# Side-chain edits in a minibinder against MobC

The binder covered a long, largely helical surface of the bacterial mobilisation protein MobC. Aliphatic and aromatic side chains made up much of this surface, interspersed with polar and charged groups.

Target sequence: MSGKRDRTNELKVFLSDNEQYVLDEKVKTSHMRNKSEYIRHMILYGYVYDIDYNGLKEYNYQIAALGRNINMIRERIMKTGNAYEEDLNEIKELMDKIWHTHESMLSKVPLQKL

Starting 88-residue minibinder: DELEEARENLETIKNIMKNLQEIAEVLEPDFDEDVVDEMEDFIEAVDEAEDDDDDDDDDDEDLIPSLIILLFRGVPALLYFLRKLFSQ

Folding the sequences together gives this model.
């Protein structure tokens, strides 16, 4: 596998809109030149990482906070038909924190079990 | 317990996604049906993973990685849904 230098194998993969969005964001954040380089890197080194399970508690806190905010927005919309801009800004902040925690859990230790 | 933490996270995400579907129907009745379908697929995957927990696997170190993999699918999907719904 690692002895081949010429890339002669083709893989066709259909992605959902959400999967496409995630791929584009990960490629952008990785500072890799293109999607193909990112995908090959993830095949070699990604997905089988030893997960830092301590991040699960931080996830829980952040996701619970998001859940309360979303529930407050739902209740307000059911009563008034409107959402507050403050709630939208808080959601944006929580999204950034959740994304950061997500990335930190994946990048700590590559898995060695195959 | 990492298994409980993963299960709680998945259950919370599932409930958030259900609430977001209700919000989308009120705020954006023509919201992208493919995004809604993907959310429903995630909710179903969570329910199936809970059923597999009860089944026949005695020693299951793979169970935690399976739930974590599902969690790592669900968080980006949730964030994408939020961006689509609240992007103005």
């Amino acid at each position: 596998m690692s002895g081949k230098r010429d890339r002669t194998n083709e893989l066709k993969v259909f992605l959902s809109d959400n999967e496409q969005y995630v791929l584009d964001e990960k490629v952008k954040t990785s500072h890799m030149r293109n999607k193909s380089e990112y995908i090959r890197h993830m095949i070699l080194y990604g997905y089988v990482y030893d997960i830092d399970y301590n991040g699960l508690k931080e996830y829980n806190y952040q996701i619970a906070a998001l859940g309360r905010n979303i529930n407050m927005i739902r209740e307000r919309i059911m009563k008034t038909g409107n959402a507050y801009e403050e709630d939208l800004n808080e959601i944006k902040e929580l999204m950034d924190k959740i994304w950061h925690t997500h990335e930190s859990m994946l990048s700590k230790v590559p898995l060695q079990k195959l | 317990d990492e298994l409980e933490e993963a299960r709680e996270n998945l259950e919370t995400i599932k409930n958030i996604m259900k609430n977001l579907q209700e919000i989308a129907e009120v705020l954006e009745p023509d919201f992208d049906e493919d995004v809604v379908d993907e959310m429903e697929d995630f909710i179903e995957a969570v329910d199936e993973a809970e059923d597999d927990d009860d089944d026949d696997d005695d020693d299951d170190e793979d169970l935690i990685p399976s739930l974590i993999i599902l969690l790592f699918r669900g968080v980006p999907a949730l964030l994408y849904f939020l961006r689509k719904l609240f992007s103005q």

Binder helix 1 ran along the target from Y53 to M78, while binder helix 3 met target residues from I51 to L66 and from L88 to L106. All structures and effects on binding were estimates from a computational model, not experimental measurements. Each design was made from, and compared with, the best one so far, called the parent. Target residues are identified as such; all others belong to the binder.

## 1. E5D and I68S

E5 in helix 1 lay against target L56 and hydrogen-bonded to target N60, while I68 in helix 3 rested on target Y53 and L56. Under the two edits, the predicted interaction was essentially unaffected, and the parent was kept. D5 lost the hydrogen bond and S68 made no stable contact. The binder shifted, bringing L67 onto target I51 and L56, which may have compensated.

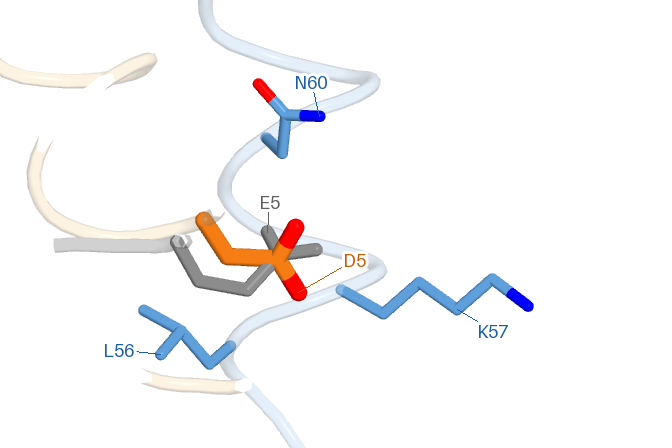
E5D near target L56, K57 and N60, with the old side chain gray, the new one orange and target residues blue. Each close-up shows one of several predicted models, with close polar atoms joined by dashes; the description keeps to bonds found in a majority of the models.

## 2. N19Q and Y80F

N19 in helix 1 touched target R74, whereas Y80 in helix 3 had no consistent partner. When these edits were made, modelled binding stayed about level, and neither was retained. The longer Q19 also reached target N71, and F80 met target D17, N18 and Y21. The added contacts brought no evident benefit.

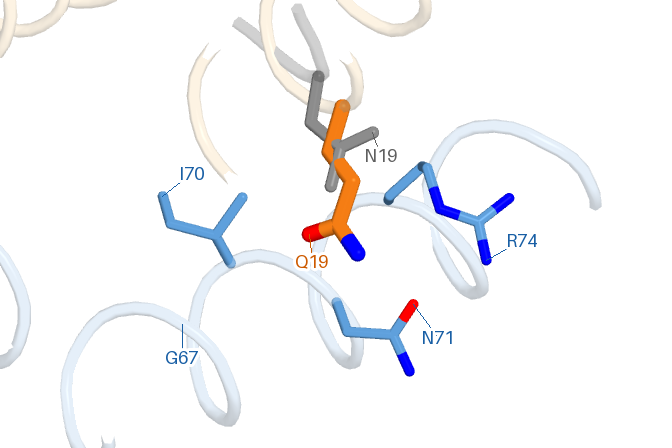
N19Q with target G67, I70, N71 and R74.

## 3. E2D and E38D

E2 in helix 1 lay on target Y53, and E38 in helix 2 had no lasting contact with MobC. With both shortened to aspartate, expected affinity held steady and the parent stood. D2 still met target Y53, and D38 remained unengaged. Preserving both charge and contacts probably explained the tolerance.

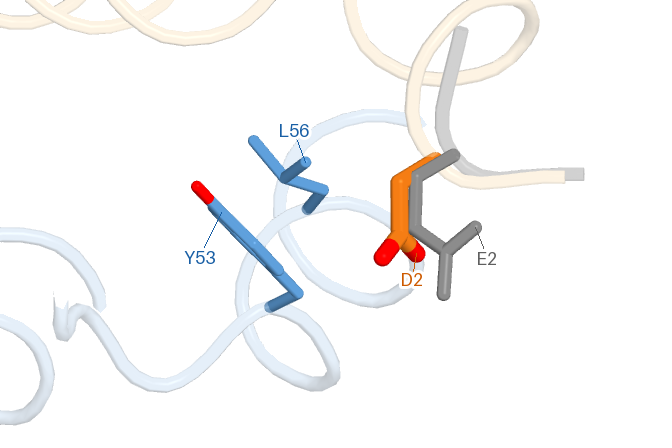
E2D with target Y53 and L56.

## 4. I16L and I23V

In helix 1, I16 sat against target L66, G67 and I70, and I23 against target R74 and I77. The pair was predicted to be affinity-reducing and was dropped. The binder could no longer be placed reliably, so new contacts could not be assigned. Moving one branch point and removing one carbon preserved hydrophobic character, which suggested that exact shape mattered at one or both sites.

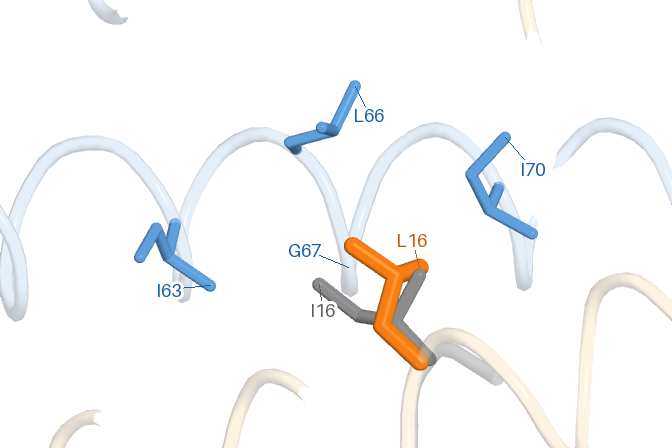
I16L with target I63, L66, G67 and I70.

## 5. I13L and I64L

I13 in helix 1 contacted target I63, and I64 in helix 3 only grazed target Y53. Under the double leucine variant, the computed interaction was little changed, and the parent remained. L13 kept the same partner, while L64 settled more fully on target Y53. These sites apparently had room for either isomer.

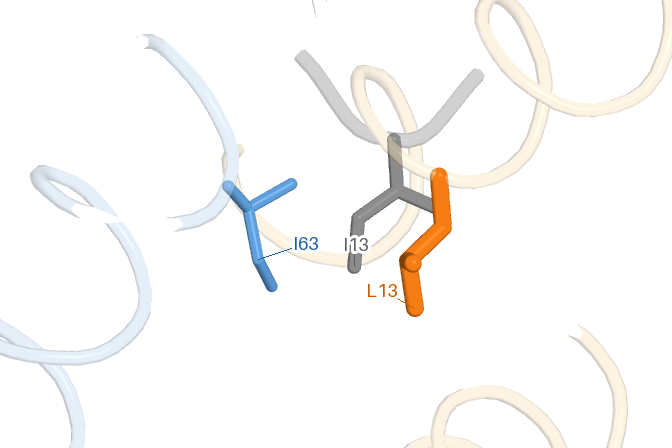
I13L with target I63.

## 6. Y80K and F86L

Near the end of helix 3, Y80 had no regular partner, and F86 rested on target L88 and I91. With both edits made, predicted binding stayed put, so neither was adopted. K80 was also unengaged, and L86 merely brushed target K92 and M95. The binder moved and V75 gained target H102, possibly offsetting the lost aromatic packing.

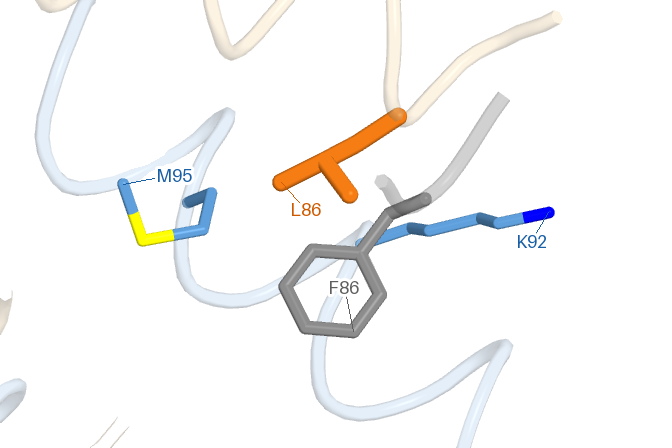
F86L with target K92 and M95, the old binder superimposed on the new pose.

## 7. I23F and L82S

I23 in helix 1 contacted target R74 and I77, and L82 in helix 3 nestled among target L66, I91 and M95. When the binder carried these edits, its expected affinity fell sharply, and the design was discarded. No dependable bound arrangement emerged. Phenylalanine may have crowded its site, or the small, polar serine may have left a hydrophobic patch uncovered; the effects could not be separated.

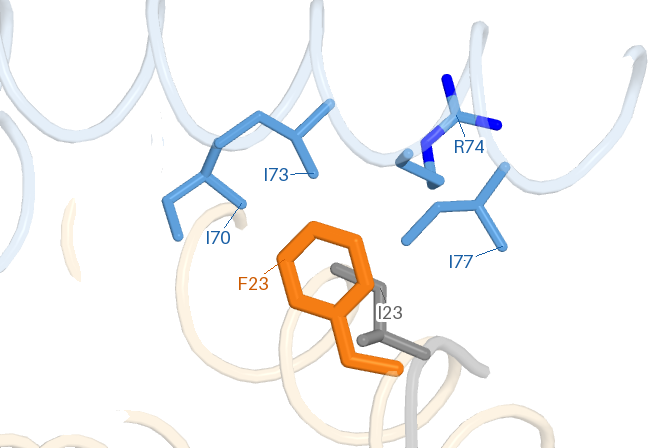
I23F with target I70, I73, R74 and I77.

## 8. F72T and R83I

In helix 3, F72 lay among target I51, Y59, H102, M105 and L106, while R83 leaned on target M95. The prediction classed this pair as affinity-reducing, and the parent was kept. The binder's placement became uncertain. Threonine was unlikely to fill the space of a ring that bridged two target segments, although R83I may also have contributed.

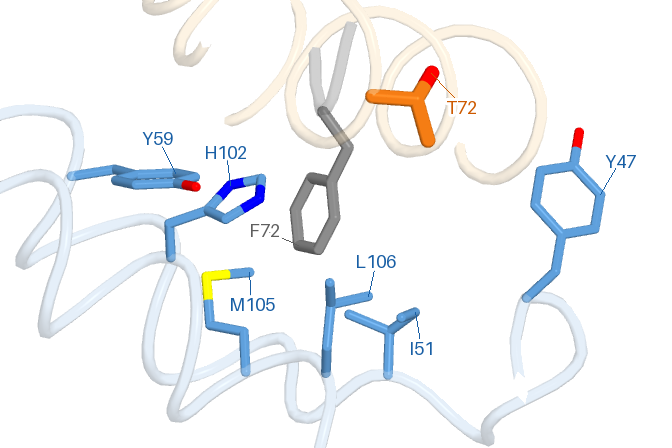
F72T with target Y47, I51, Y59, H102, M105 and L106, the variant superimposed on the earlier pose.

## 9. N9A and T12H

N9 in helix 1 touched target Y59 and N60 and hydrogen-bonded to the target backbone at L56 and N60. One turn along, T12 contacted target I63. Under these edits, the modelled interaction was favoured, and the design became the parent. A9 rested on target N60, and H12 spanned target I63 and A64. Alanine's strong helix propensity or histidine's broader surface may have outweighed the loss of the asparagine's hydrogen bonds.

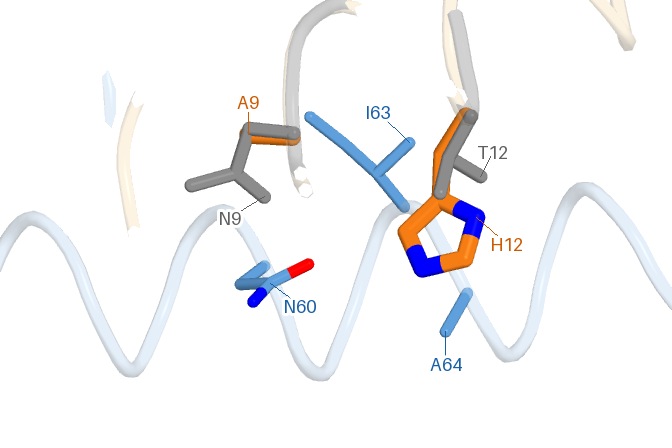
N9A and T12H with target N60, I63 and A64, the old binder superimposed on the new pose.

## 10. I69M and L78F

In helix 3 of the new parent, I69 contacted target N18 and E19, and L78 skimmed target L66. When both were replaced, computed binding went down, and the edits were rejected. Neither M69 nor F78 held a target contact. The binder shifted, and I16 exchanged target L66 and I70 for target I98, suggesting that the altered side chains disturbed the seating of helix 1 as well.

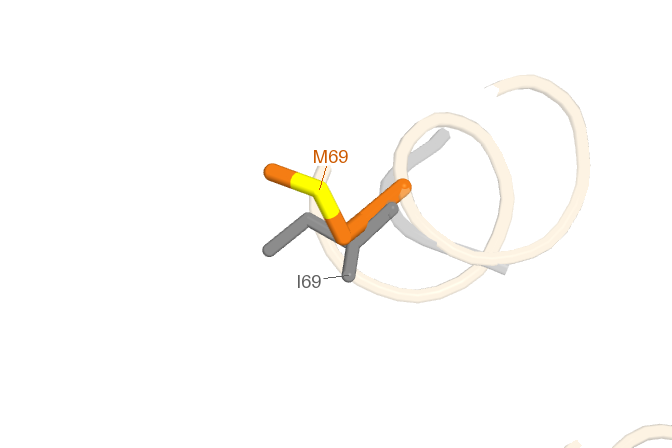
I69M, the old binder superimposed on the new pose, with no target residue near enough to draw.

## 11. D1S and N19D

D1, in the N-terminal loop, had no stable partner, while N19 touched and hydrogen-bonded to target R74. With the binder carrying both edits, its predicted affinity rose, and both were carried forward. S1 remained unengaged, but D19 formed a salt bridge with target R74 and a hydrogen bond to target N71. Placing a carboxylate beside the positive arginine was the likelier cause, though it was not tested alone.

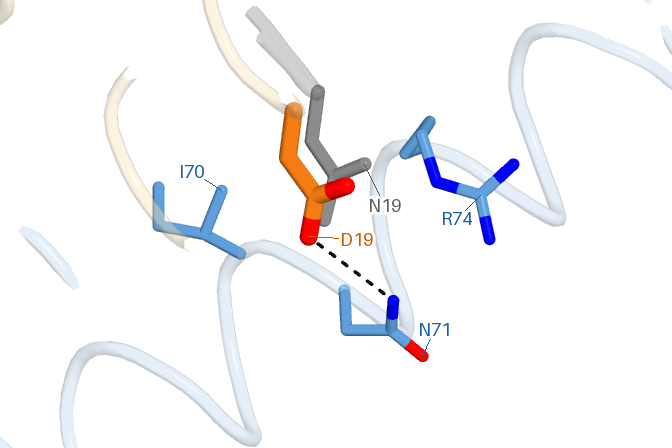
N19D with target I70, N71 and R74.

## 12. E8S and L82I

E8 in helix 1 hydrogen-bonded to target N60, and L82 contacted target L66, I91 and M95. The pair was computed to be affinity-enhancing, and this design became the parent. S8 kept the hydrogen bond, while I82 retained target L66 and M95. Elsewhere, Y80 gained target D17 and R83 gained target Y21, but H12 lost target I63 and D32 approached the like-charged target D17. Helix 3 may have sat better, although these mixed changes gave no clear explanation.

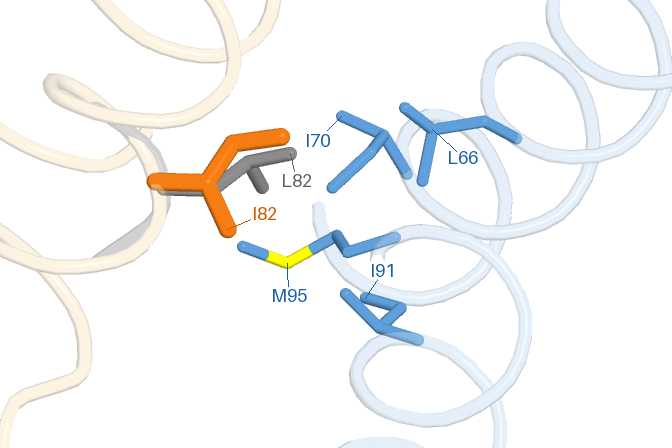
L82I with target L66, I70, I91 and M95.

## 13. V26K and D62E

V26, late in helix 1, covered target I77 and M78; D62 in helix 3 had no persistent contact. Under this variant, the predicted interaction was strongly disfavoured, and the parent stood. Neither new residue engaged MobC, and the displaced binder lost the hydrogen bond from D19 to target N71 and the contact of R83 with target Y21. A charged lysine facing a hydrophobic patch was a more plausible cause than the conservative D62E.

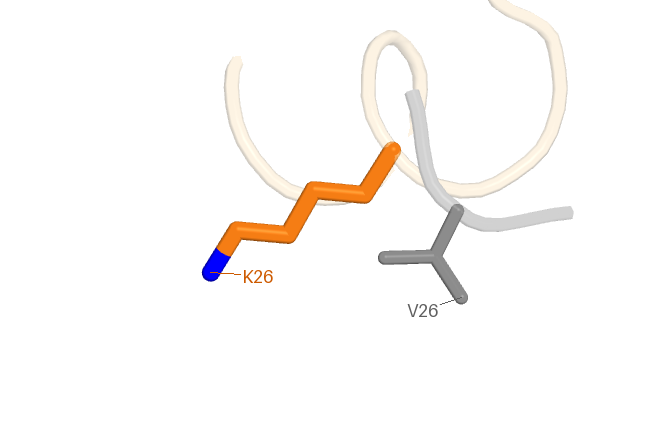
V26K, the old binder superimposed on the new pose, with no target residue near enough to draw.

## 14. D19S and P76N

D19 bonded to target N71 and R74, while P76 in helix 3 fitted against target V22, W99 and H102. Once these edits were made, modelled binding went down, and neither was kept. S19 touched target R74 but lost both polar bonds, and N76 met target E25 instead of the proline's partners. The binder also moved, separating L20 from target I70. Losing the charge pair, the proline's packing on aromatic rings, or both could have been responsible.

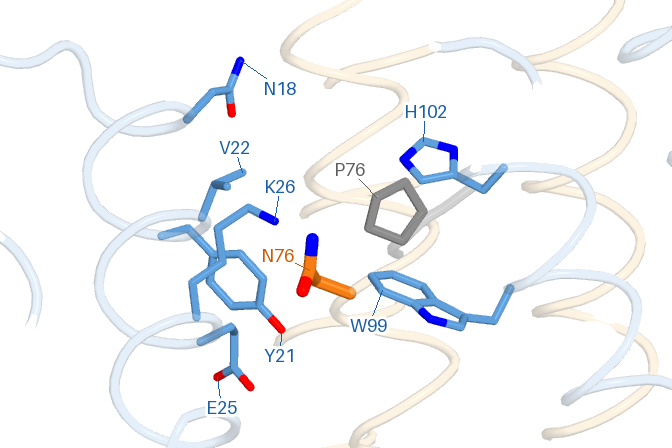
P76N with target N18, Y21, V22, E25, K26, W99 and H102.

## 15. I16Q and V75W

I16 lay over target L66, G67 and I70, and V75 in helix 3 touched target Y59. When the binder carried this pair, its expected affinity fell steeply, and the design was set aside. Q16 kept only target G67, while W75 reached target Y59, L66, I98 and H102 in a shifted complex. Glutamine probably suited the nonpolar site poorly, and the bulky tryptophan may have pushed the binder out of place despite its extra contacts.

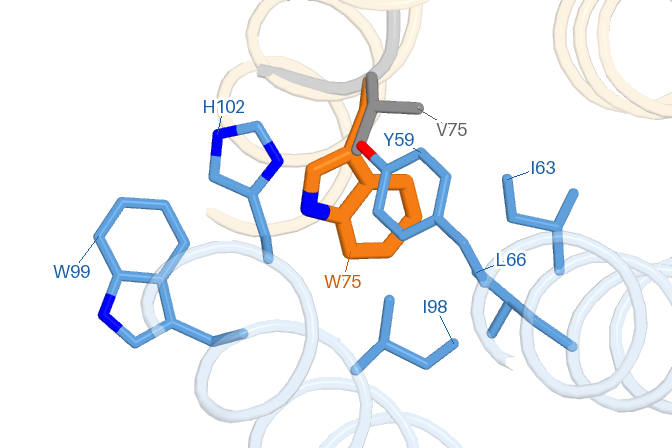
V75W with target Y59, I63, L66, I98, W99 and H102, the old binder superimposed on the new pose.

## 16. S8D and I64L

S8 hydrogen-bonded to target N60, and I64 now rested on target Y53. The edits were predicted to be roughly affinity-neutral and were not adopted. D8 made only glancing contact with target N60, and L64 had no regular partner. Neither original contact therefore appeared essential.

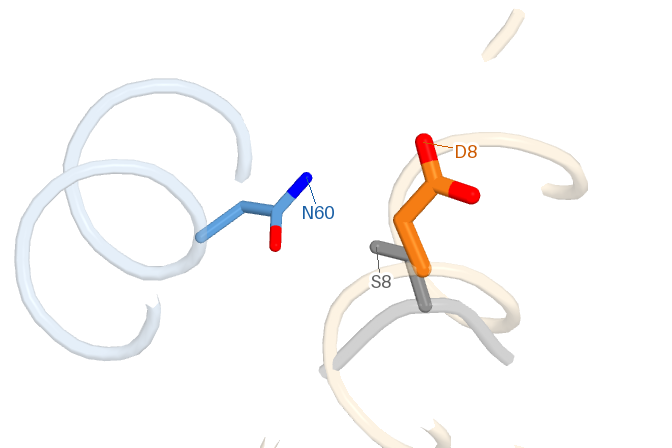
S8D with target N60.

## 17. D19N and I82L

These edits restored two starting residues. D19 had bonded to target N71 and R74, and I82 had contacted target L66 and M95. Under the double reversion, the computed interaction was disfavoured, and the parent was retained. N19 hydrogen-bonded to target R74 but lost the salt bridge and the bond to target N71, while L82 regained target I91. At least one of D19 and I82 thus mattered, and the lost polar bonds pointed tentatively to D19.

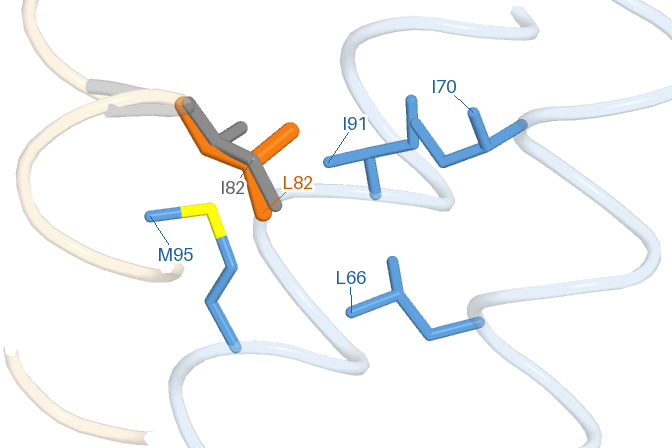
I82L with target L66, I70, I91 and M95, the old binder superimposed on the new pose.

## The resulting binder and the preferences of MobC

Design 12 was the best overall, carrying D1S, E8S, N9A, T12H, N19D and L82I. It was predicted to bind far better than the starting design, with a confidently modelled interface.

Final sequence: SELEEARSALEHIKNIMKDLQEIAEVLEPDFDEDVVDEMEDFIEAVDEAEDDDDDDDDDDEDLIPSLIILLFRGVPALLYFIRKLFSQ

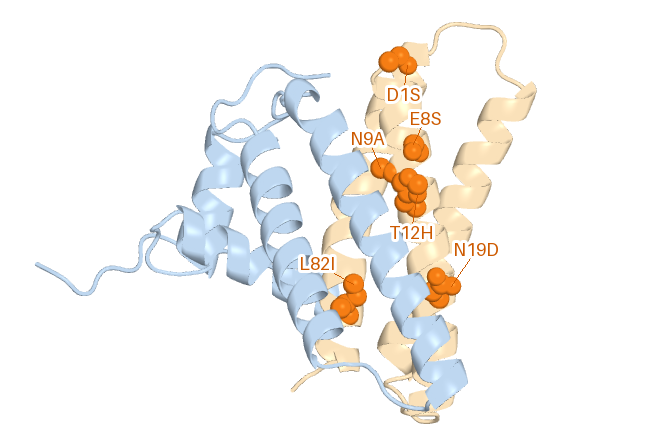
The whole final complex, with the target pale blue, the binder pale orange and side chains that differ from the start as orange spheres.

The predictions favoured two helices with closely fitted nonpolar faces, although paired edits left individual roles inferred. On helix 1, that meant isoleucine at 16 over target L66, G67 and I70, isoleucine at 23 against target R74 and I77, and valine at 26 on target I77 and M78. On helix 3, it meant an aromatic ring at 72, compact valine and proline at 75 and 76, and a branched aliphatic residue at 82 against target L66 and M95.

Alongside this core, the predictions favoured aspartate at 19, joining E22 beside target R74, and the combination of alanine at 9 with histidine at 12. Positions 2, 5, 8, 13, 64, 68, 80 and 86 tolerated the substitutions tried. The changes to avoid were those found in designs with weaker predicted binding: polar or charged residues at 16, 26, 76 or 82, reshaped side chains at 16 and 23 or at 69 and 78, loss of the ring at 72, and added bulk at 75.